The starting design was an antibody Fv modelled against a bacterial DUF5666 domain-containing protein. It sat across the target's strands and adjoining loops, held by all three heavy-chain CDRs together with CDR-L1 and CDR-L3. Nothing here was measured at the bench: structures and binding effects alike were computational predictions.

The target sequence was: MKRLQGVITFKDIGRGTWEFLSKDGQRYEIVGGDESLYQDGQQVTIRGNILKDAMSAGNIGPIFEVQSIED

The starting Fv was: VH: EVQLVESGGGLVQPGGSLRLSCAASGFTIDDWAVHWVRQAPGKGLEWVASILTEADSIYYADSVKGRFTISADTSKNTAYLQMNSLRAEDTAVYYCARIEIDDEGHIWFAYWGQGTLVTVSS VL: DIQMTQSPSSLSASVGDRVTITCRASQSISNNLAWYQQKPGKAPKLLIYSASSLQSGVPSRFSGSRSGTDFTLTISSLQPEDFATYYCQQFYTIPFTFGQGTKVEIK

The predicted pose of the binder on its target:
């Protein structure tokens, strides 16, 4: 379980893609988690896993599957 | 006030080792990635490595992988760059830097130290 | 890795001249580009972030723009303190690569 702090942004690529920019400088496509996570410009802390076998449709980076949000 | 101060540079022979320090103040290195950027004499800038301890995130440039190790001591608010198997091409001024992030998902190096010189020469 | 091709490598200009420096990214990076000024013996100083946003305390004669993968730093009226080397840097993906630099010299 990996814990990341950063910012969520919406990218208008295809049907729309949600990007998470971690404070470590790595960008992720995010999936899963509560609907409240998906707010453009929201600064959040998320916990979850990197999906090693999944391909990012938007070429953002690796896919991070959110399991929980920390306030 | 955010400040970064590098130290530990010096003269070393090829194949040798040296450890650089980046002492941070005005922020905690737990919360922000620390990056190393180097500049060979008369040359451009090259990103080298980064660490964010809270995320267990460490990244290296291909040119230094397997030879350099970045680490941090959060109790001293200091990042380190352990440089092993040094080569002449590692001769450079080494800067540490901290990113800023905006709400549009952009980042940049807002804060830089003054640099420390590493010379690798016979 | 994303390559940043910066041009020109150097230029000579007079005080009052309009100066234009370009960087081209090897792939789309959106607005993930910064411009720095560096004087001899000093660390780089941030001028422009997010392709076009002026850093606080930087004179308004500096501006940045983007067209696709081409990025431009413009100095509208060159001043004596602007003689320096300028670098772009992309922040889209690790490793965060720089252009090779543009040295601006007094004519």
């Amino acid at each position: 379980m990996k814990r990341l702090q950063g910012v969520i942004t919406f990218k208008d690529i295809g049907r729309g893609t949600w990007e998470f920019l971690s404070k470590d400088g790595q960008r992720y496509e995010i999936v899963g988690g509560d609907e409240s996570l998906y707010q453009d410009g929201q600064q959040v802390t998320i916990r979850g896993n990197i999906l090693k076998d999944a391909m990012s449709a938007g070429n953002i980076g690796p896919i991070f599957e959110v399991q929980s949000i920390e306030d | 006030e955010v400040q970064l101060v590098e130290s530990g540079g010096g003269l070393v022979q090829p194949g040798g080792s040296l450890r650089l320090s980046c002492a941070a103040s005005g922020f905690t290195i737990d919360d922000w990635a620390v990056h190393w950027v180097r500049q060979a004499p008369g040359k451009g800038l090259e990103w080298v490595a980064s660490i964010l301890t809270e995320a267990d995130s460490i990244y290296y440039a291909d040119s230094v992988k397997g030879r350099f190790t970045i680490s941090a001591d959060t109790s001293k608010n200091t990042a380190y760059l352990q440089m092993n198997s040094l080569r002449a091409e590692d001769t450079a001024v080494y800067y540490c830097a901290r990113i800023e992030i905006d709400d549009e998902g952009h980042i940049w190096f807002a804060y830089w130290g003054q640099g420390t010189l590493v010379t690798v020469s016979s | 890795d994303i390559q940043m091709t910066q041009s020109p490598s150097s230029l000579s200009a007079s005080v009052g001249d309009r100066v234009t420096i370009t960087c081209r990214a090897s792939q789309s990076i959106s607005n993930n580009l910064a411009w720095y000024q560096q004087k001899p013996g000093k660390a780089p100083k941030l001028l422009i972030y997010s392709a076009s946003s002026l850093q606080s305390g930087v004179p308004s004669r500096f501006s940045g723009s983007r067209s696709g993968t081409d990025f431009t730093l413009t100095i509208s009226s060159l001043q004596p303190e602007d003689f320096a080397t300028y670098y772009c840097q992309q922040f889209y993906t690790i490793p965060f690569t720089f252009g090779q630099g543009t040295k601006v010299e007094i004519k």

Numbering ran sequentially along each chain, without an antibody scheme. The heavy chain gathered around a short target loop, K23 and D24. Heavy-chain W32, I99 and I101 lay against the lysine, A33, S57 and Y59 met the aspartate, and L52 spanned both. Further out, heavy-chain E54 formed a salt bridge with target R3, and heavy-chain I107 rested on target L21. Light-chain N32, F91 and Y92 converged on target R27. Each new design was compared with the best so far, which I'll call the parent.

Should heavy-chain G105L be made, the prediction ran, recognition of the target would deteriorate. This CDR-H3 glycine had hydrogen-bonded through its backbone to target R27. Leucine kept that bond and reached target V7 and T9, while contacts appeared elsewhere with target Q26 and Y28. But heavy-chain I99 and I101 came away from target K23, and heavy-chain A55 from target K2. Perhaps making room for leucine cost more than it brought. The parent stayed.

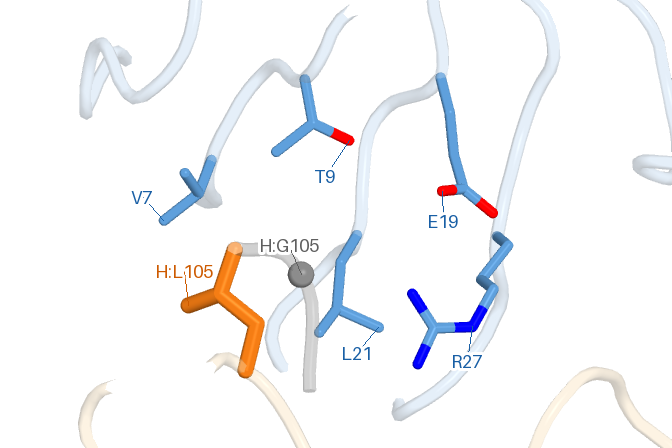
Heavy-chain G105L, with the old side chain in gray, the new one in orange, and target V7, T9, E19, L21 and R27 in blue. Only one of the repeated predictions is pictured each time, with dashes for its possible hydrogen bonds; the text counts only contacts that most of the models share.

On the next prediction, light-chain F96V would leave binding about the same. The phenylalanine in CDR-L3 had covered target G25, whereas the shorter valine found no lasting partner. Light-chain F91 took up packing against G25, which may have compensated. The mutation was not kept.

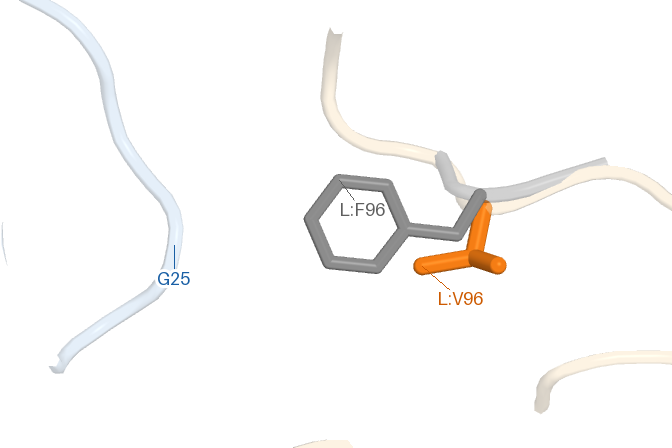
Light-chain F96V beside target G25.

For heavy-chain I101P/light-chain Y92L, the computed change in binding was a large decrease. The isoleucine had touched target K23, while the tyrosine had lain along target R27 and hydrogen-bonded to the backbone of target N59. The new design could not be placed reliably and was dropped. Proline may have distorted CDR-H3, or leucine may have been a poor substitute for the ring and its hydroxyl, but these effects could not be separated.

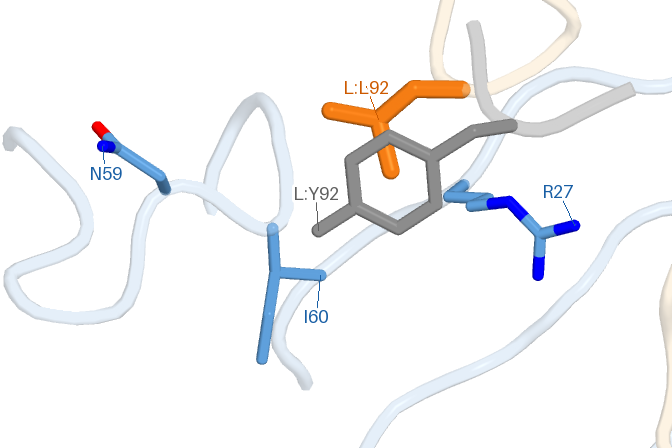
Light-chain Y92L with target R27, N59 and I60.

There was reason to expect that heavy-chain L52I would make binding weaker. In CDR-H2, isoleucine pressed against target K23 and D24 as leucine had, and contacts with target R3 and Q5 were even added elsewhere, so the contacts did not explain the result. Branching closer to the backbone might have fitted less comfortably. Leucine stayed.

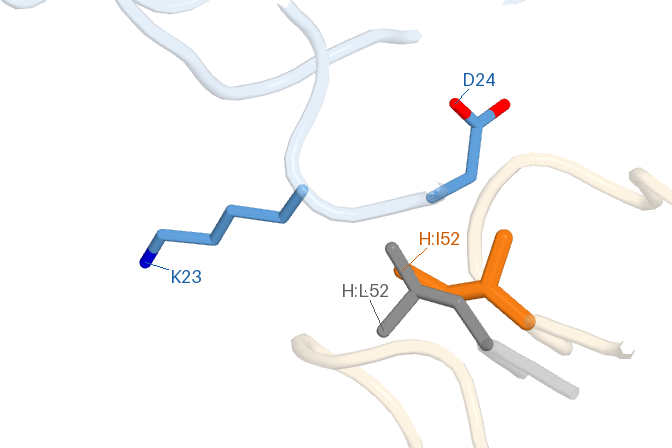
Heavy-chain L52I next to target K23 and D24.

Should heavy-chain D103L be made, recognition was predicted to improve. The CDR-H3 aspartate had only grazed target V7, T9 and G41, whereas leucine settled against target Q43. A carboxylate is costly to shield from water without a good partner, so a nonpolar side chain plausibly suited this uncharged patch better. This design became the parent.

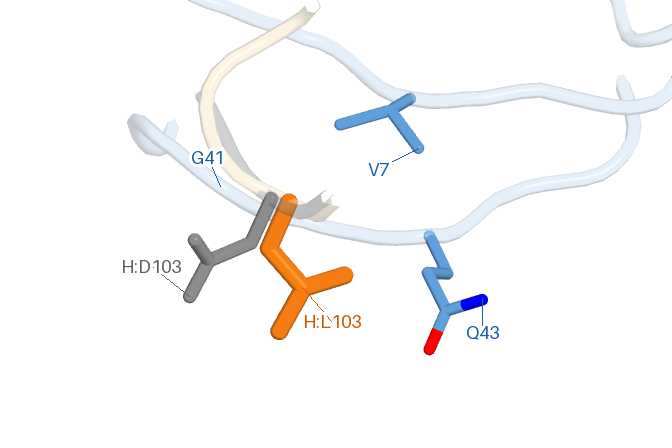
Heavy-chain D103L among target V7, G41 and Q43.

As modelled, heavy-chain D31E would make binding no different to speak of. In the new parent, this CDR-H1 aspartate made a backbone hydrogen bond to target K23. Glutamate merely brushed the lysine, and heavy-chain I101 lost its contact there. The same charge on a longer arm apparently offered nothing in this setting, and the parent was retained.

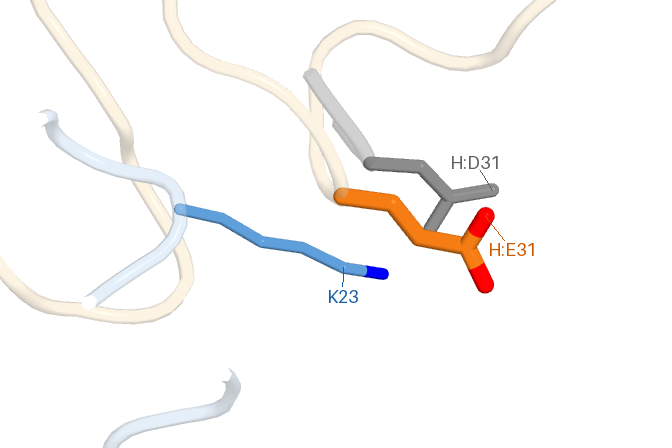
Heavy-chain D31E near target K23.

The predicted change in binding for light-chain I94A was essentially none. Trimming this CDR-L3 side chain removed its packing against target Q26. Around target K23, some contacts went while heavy-chain A33 gained a backbone-to-backbone hydrogen bond. Either the packing on Q26 mattered little or the rearrangement offset its loss. Alanine was not carried forward.

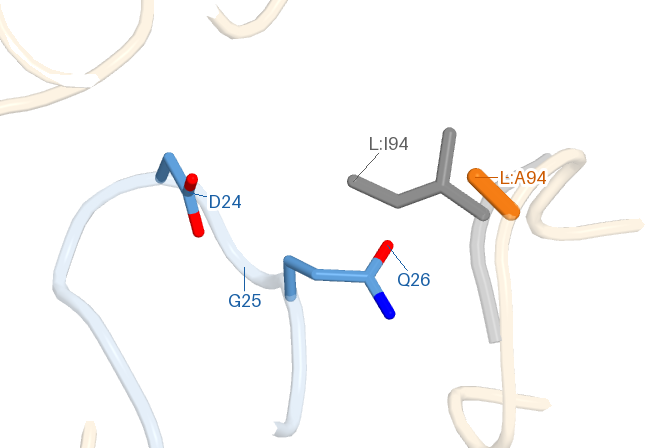
Light-chain I94A with target D24, G25 and Q26.

There were grounds to expect weaker binding from heavy-chain A55D/light-chain F96Y. In CDR-H2, the alanine had skimmed target K2, R3 and L4, whereas aspartate formed a salt bridge with R3 and hydrogen bonds with target K2 and Q5. The tyrosine exchanged packing on target G25 for a hydrogen bond to its backbone. New polar bonds must repay the loss of bonds to water, and perhaps these did not, though neither mutation could be singled out. Both were set aside.

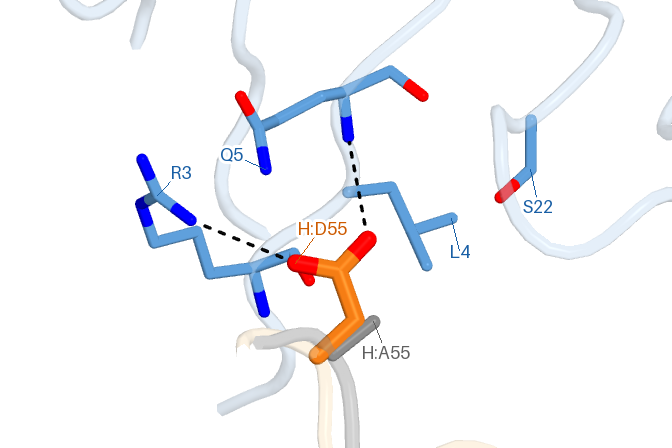
Heavy-chain A55D with target R3, L4, Q5 and S22.

Should heavy-chain E54Q be made, recognition was expected to continue much as before. Glutamine gave up the salt bridge to target R3 and stayed only loosely near R3 and Q5. Water competes well for exposed charges, which could explain why that bridge seemed dispensable. The parent kept its glutamate.

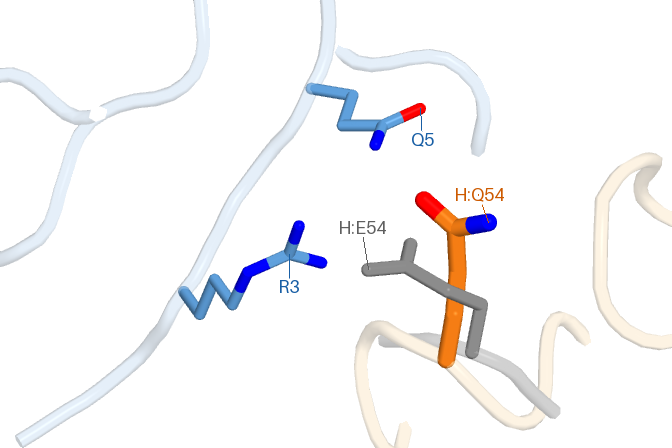
Heavy-chain E54Q beside target R3 and Q5.

According to the prediction, heavy-chain I107P would make binding stronger. Isoleucine had contacted target L21 and G25, and proline kept only L21. Elsewhere, heavy-chain D31 moved its hydrogen bonding from target K23 to Q5, the backbone of heavy-chain D56 bonded to target K2, and some packing on target K23 and D24 was lost. Proline restricts the backbone, so it may have steadied CDR-H3 in a useful shape. This became the parent, carrying heavy-chain D103L/I107P.

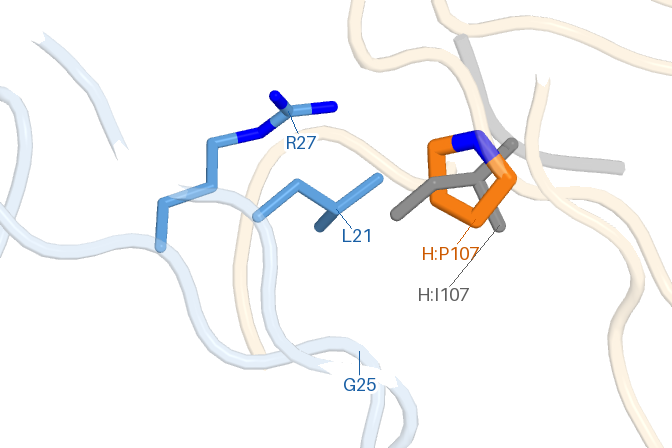
Heavy-chain I107P with target L21, G25 and R27.

For heavy-chain I99D, the computed effect on binding was a steep decrease. The CDR-H3 isoleucine had leaned on target K23, and with aspartate no dependable arrangement of the complex emerged. You might think an acid would suit a lysine, but much of a lysine is hydrocarbon. This position probably needed to meet that stem with a nonpolar surface. Isoleucine remained.

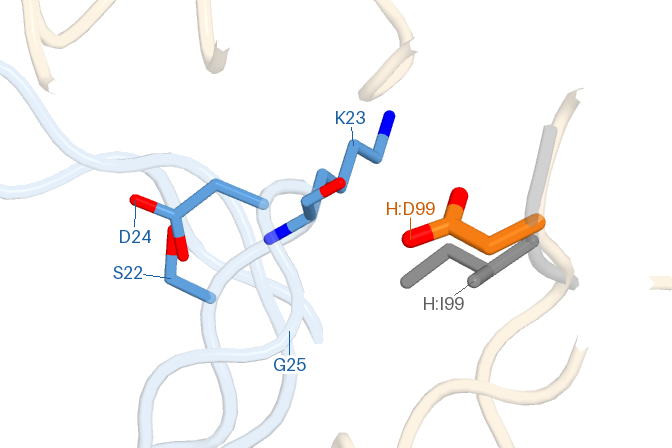
Heavy-chain I99D laid onto the parent's pose, with target S22, K23, D24 and G25.

There was reason to expect that heavy-chain A55D/L103T would make binding much weaker. Aspartate traded alanine's backbone hydrogen bond to target K2 for a salt bridge with target R3, while threonine barely reached target Q43, where leucine had packed. Target K23 gained polar partners but lost the ring of heavy-chain W32. A55D had now appeared in two unfavorable pairs, yet removing the helpful leucine could equally have been responsible. The parent stood.

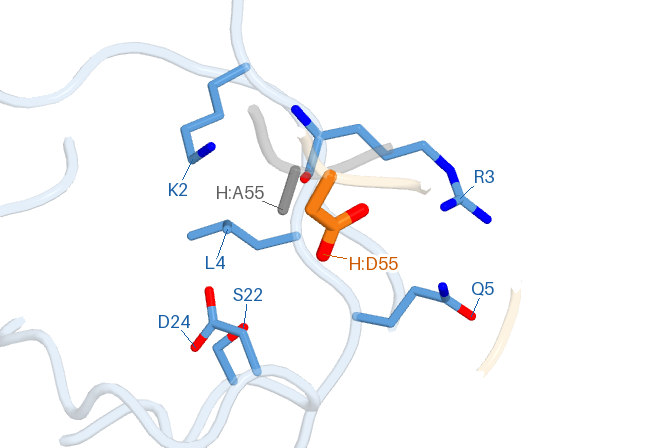
Heavy-chain A55D with target K2, R3, L4, Q5, S22 and D24.

Should heavy-chain L52V be made, recognition was predicted to deteriorate sharply. Leucine had bridged target K23 and D24, but the valine design's position was too uncertain for its contacts to be read. Like isoleucine, valine branches next to the backbone, and it is also shorter. Together, these designs suggested that both the shape and the reach of leucine mattered, and it was kept.

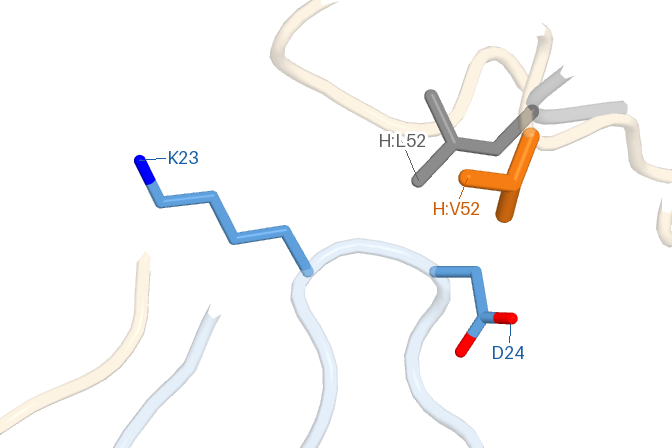
Heavy-chain L52V superimposed on the parent's pose, with target K23 and D24.

On the prediction for heavy-chain E54Y/L103W, binding would be far weaker. The parent's residues had supplied the salt bridge to target R3 and the packing on target Q43, and no trustworthy pose showed what replaced them. Since glutamine had been tolerated at heavy-chain position 54, bulk at one or both sites seemed a likelier cause than lost charge. Neither mutation was adopted.

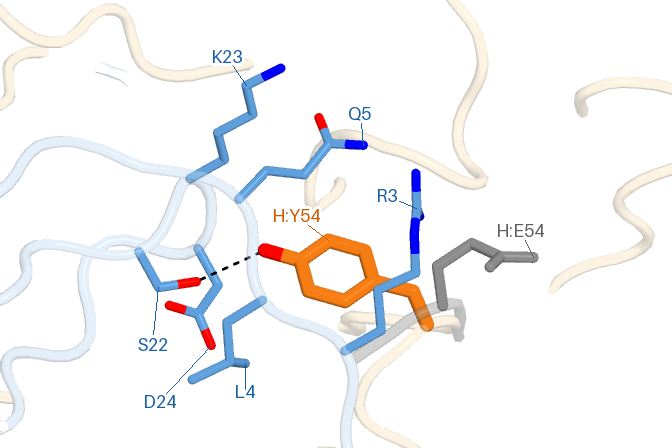
Heavy-chain E54Y with target R3, L4, Q5, S22, K23 and D24.

The predicted change in binding for heavy-chain D31E/I101M was an increase. Where aspartate had hydrogen-bonded to target Q5, glutamate lay along target K23 and formed a salt bridge with it. Methionine preserved isoleucine's packing on target V7 and L21 and extended to K23 too, so the pair appeared to serve both the lysine's charge and its stem. D31E alone had made little difference, but in an earlier parent, and I101M was never tried alone, so the credit stayed with the pair. This design became the parent.

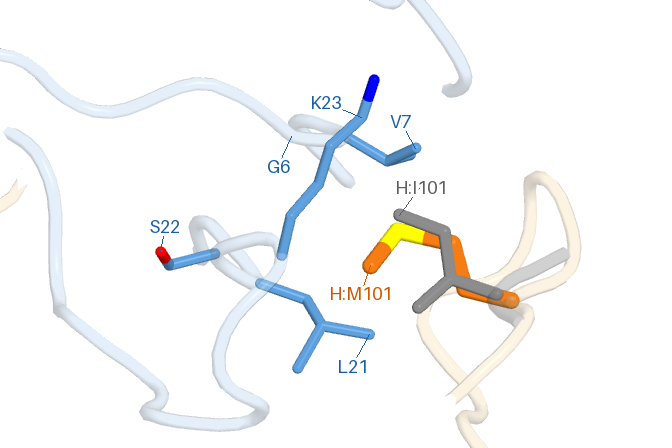
Heavy-chain I101M among target G6, V7, L21, S22 and K23.

There was cause to expect much weaker binding from heavy-chain E31D/light-chain N32G. The shorter acid lost its salt bridge and packing with target K23, and glycine in CDR-L1 lost asparagine's hydrogen bond to target R27. Backbone bonds from heavy-chain A33 to K23 and from light-chain F91 to R27 also went, despite gains at target K2 and D24. Loosening the hold on both K23 and R27 probably explained the drop, though each mutation's share was unknown. The parent was kept.

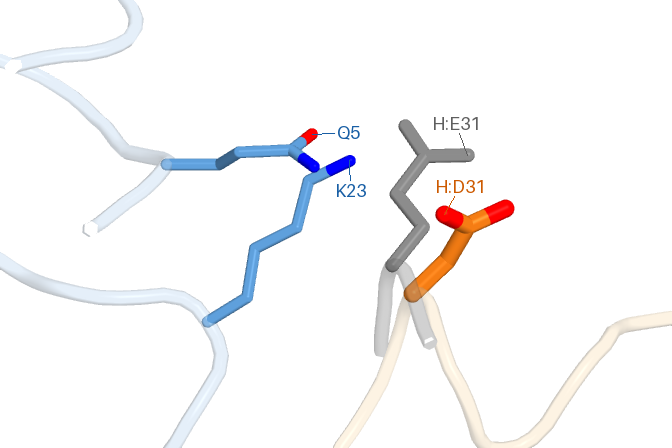
Heavy-chain E31D beside target Q5 and K23.

The best design overall therefore carried heavy-chain D31E/I101M/D103L/I107P, with the light chain unchanged. It was predicted to bind far better than the starting Fv, and its interface was modelled with confidence.

Its sequence was: VH: EVQLVESGGGLVQPGGSLRLSCAASGFTIDEWAVHWVRQAPGKGLEWVASILTEADSIYYADSVKGRFTISADTSKNTAYLQMNSLRAEDTAVYYCARIEMDLEGHPWFAYWGQGTLVTVSS VL: DIQMTQSPSSLSASVGDRVTITCRASQSISNNLAWYQQKPGKAPKLLIYSASSLQSGVPSRFSGSRSGTDFTLTISSLQPEDFATYYCQQFYTIPFTFGQGTKVEIK

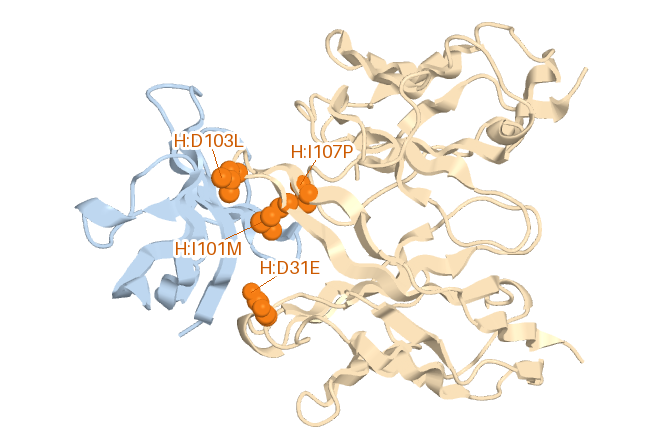
The whole final complex, with the target in pale blue, the binder in pale orange, and side chains that differ from the start as orange spheres.

So what did this target want from a binder? Above all, the predictions favored a close, largely nonpolar enclosure for target K23, built from heavy-chain W32, L52, I99 and M101, with E31 meeting the charge. They favored leucine at heavy-chain 103 against target Q43, proline at heavy-chain 107 over target L21, and glycine at heavy-chain 105. The favored designs also held target R27 through light-chain N32, F91 and Y92, although none of those was changed alone. There was more latitude at heavy-chain 54, which accepted glutamine, and at light-chain 94 and 96, which accepted smaller nonpolar residues.

In the heavy chain, the predictions argued against branching next to the backbone at 52, an acid at 99 and added bulk at 105. Less certainly, because the mutations came in pairs, they disfavored aspartate at 55, proline at 101 and large aromatics at 54 and 103. Across these designs, a good fit around target K23 and R27 seemed to matter more to predicted binding than extra polar bonds at the edge.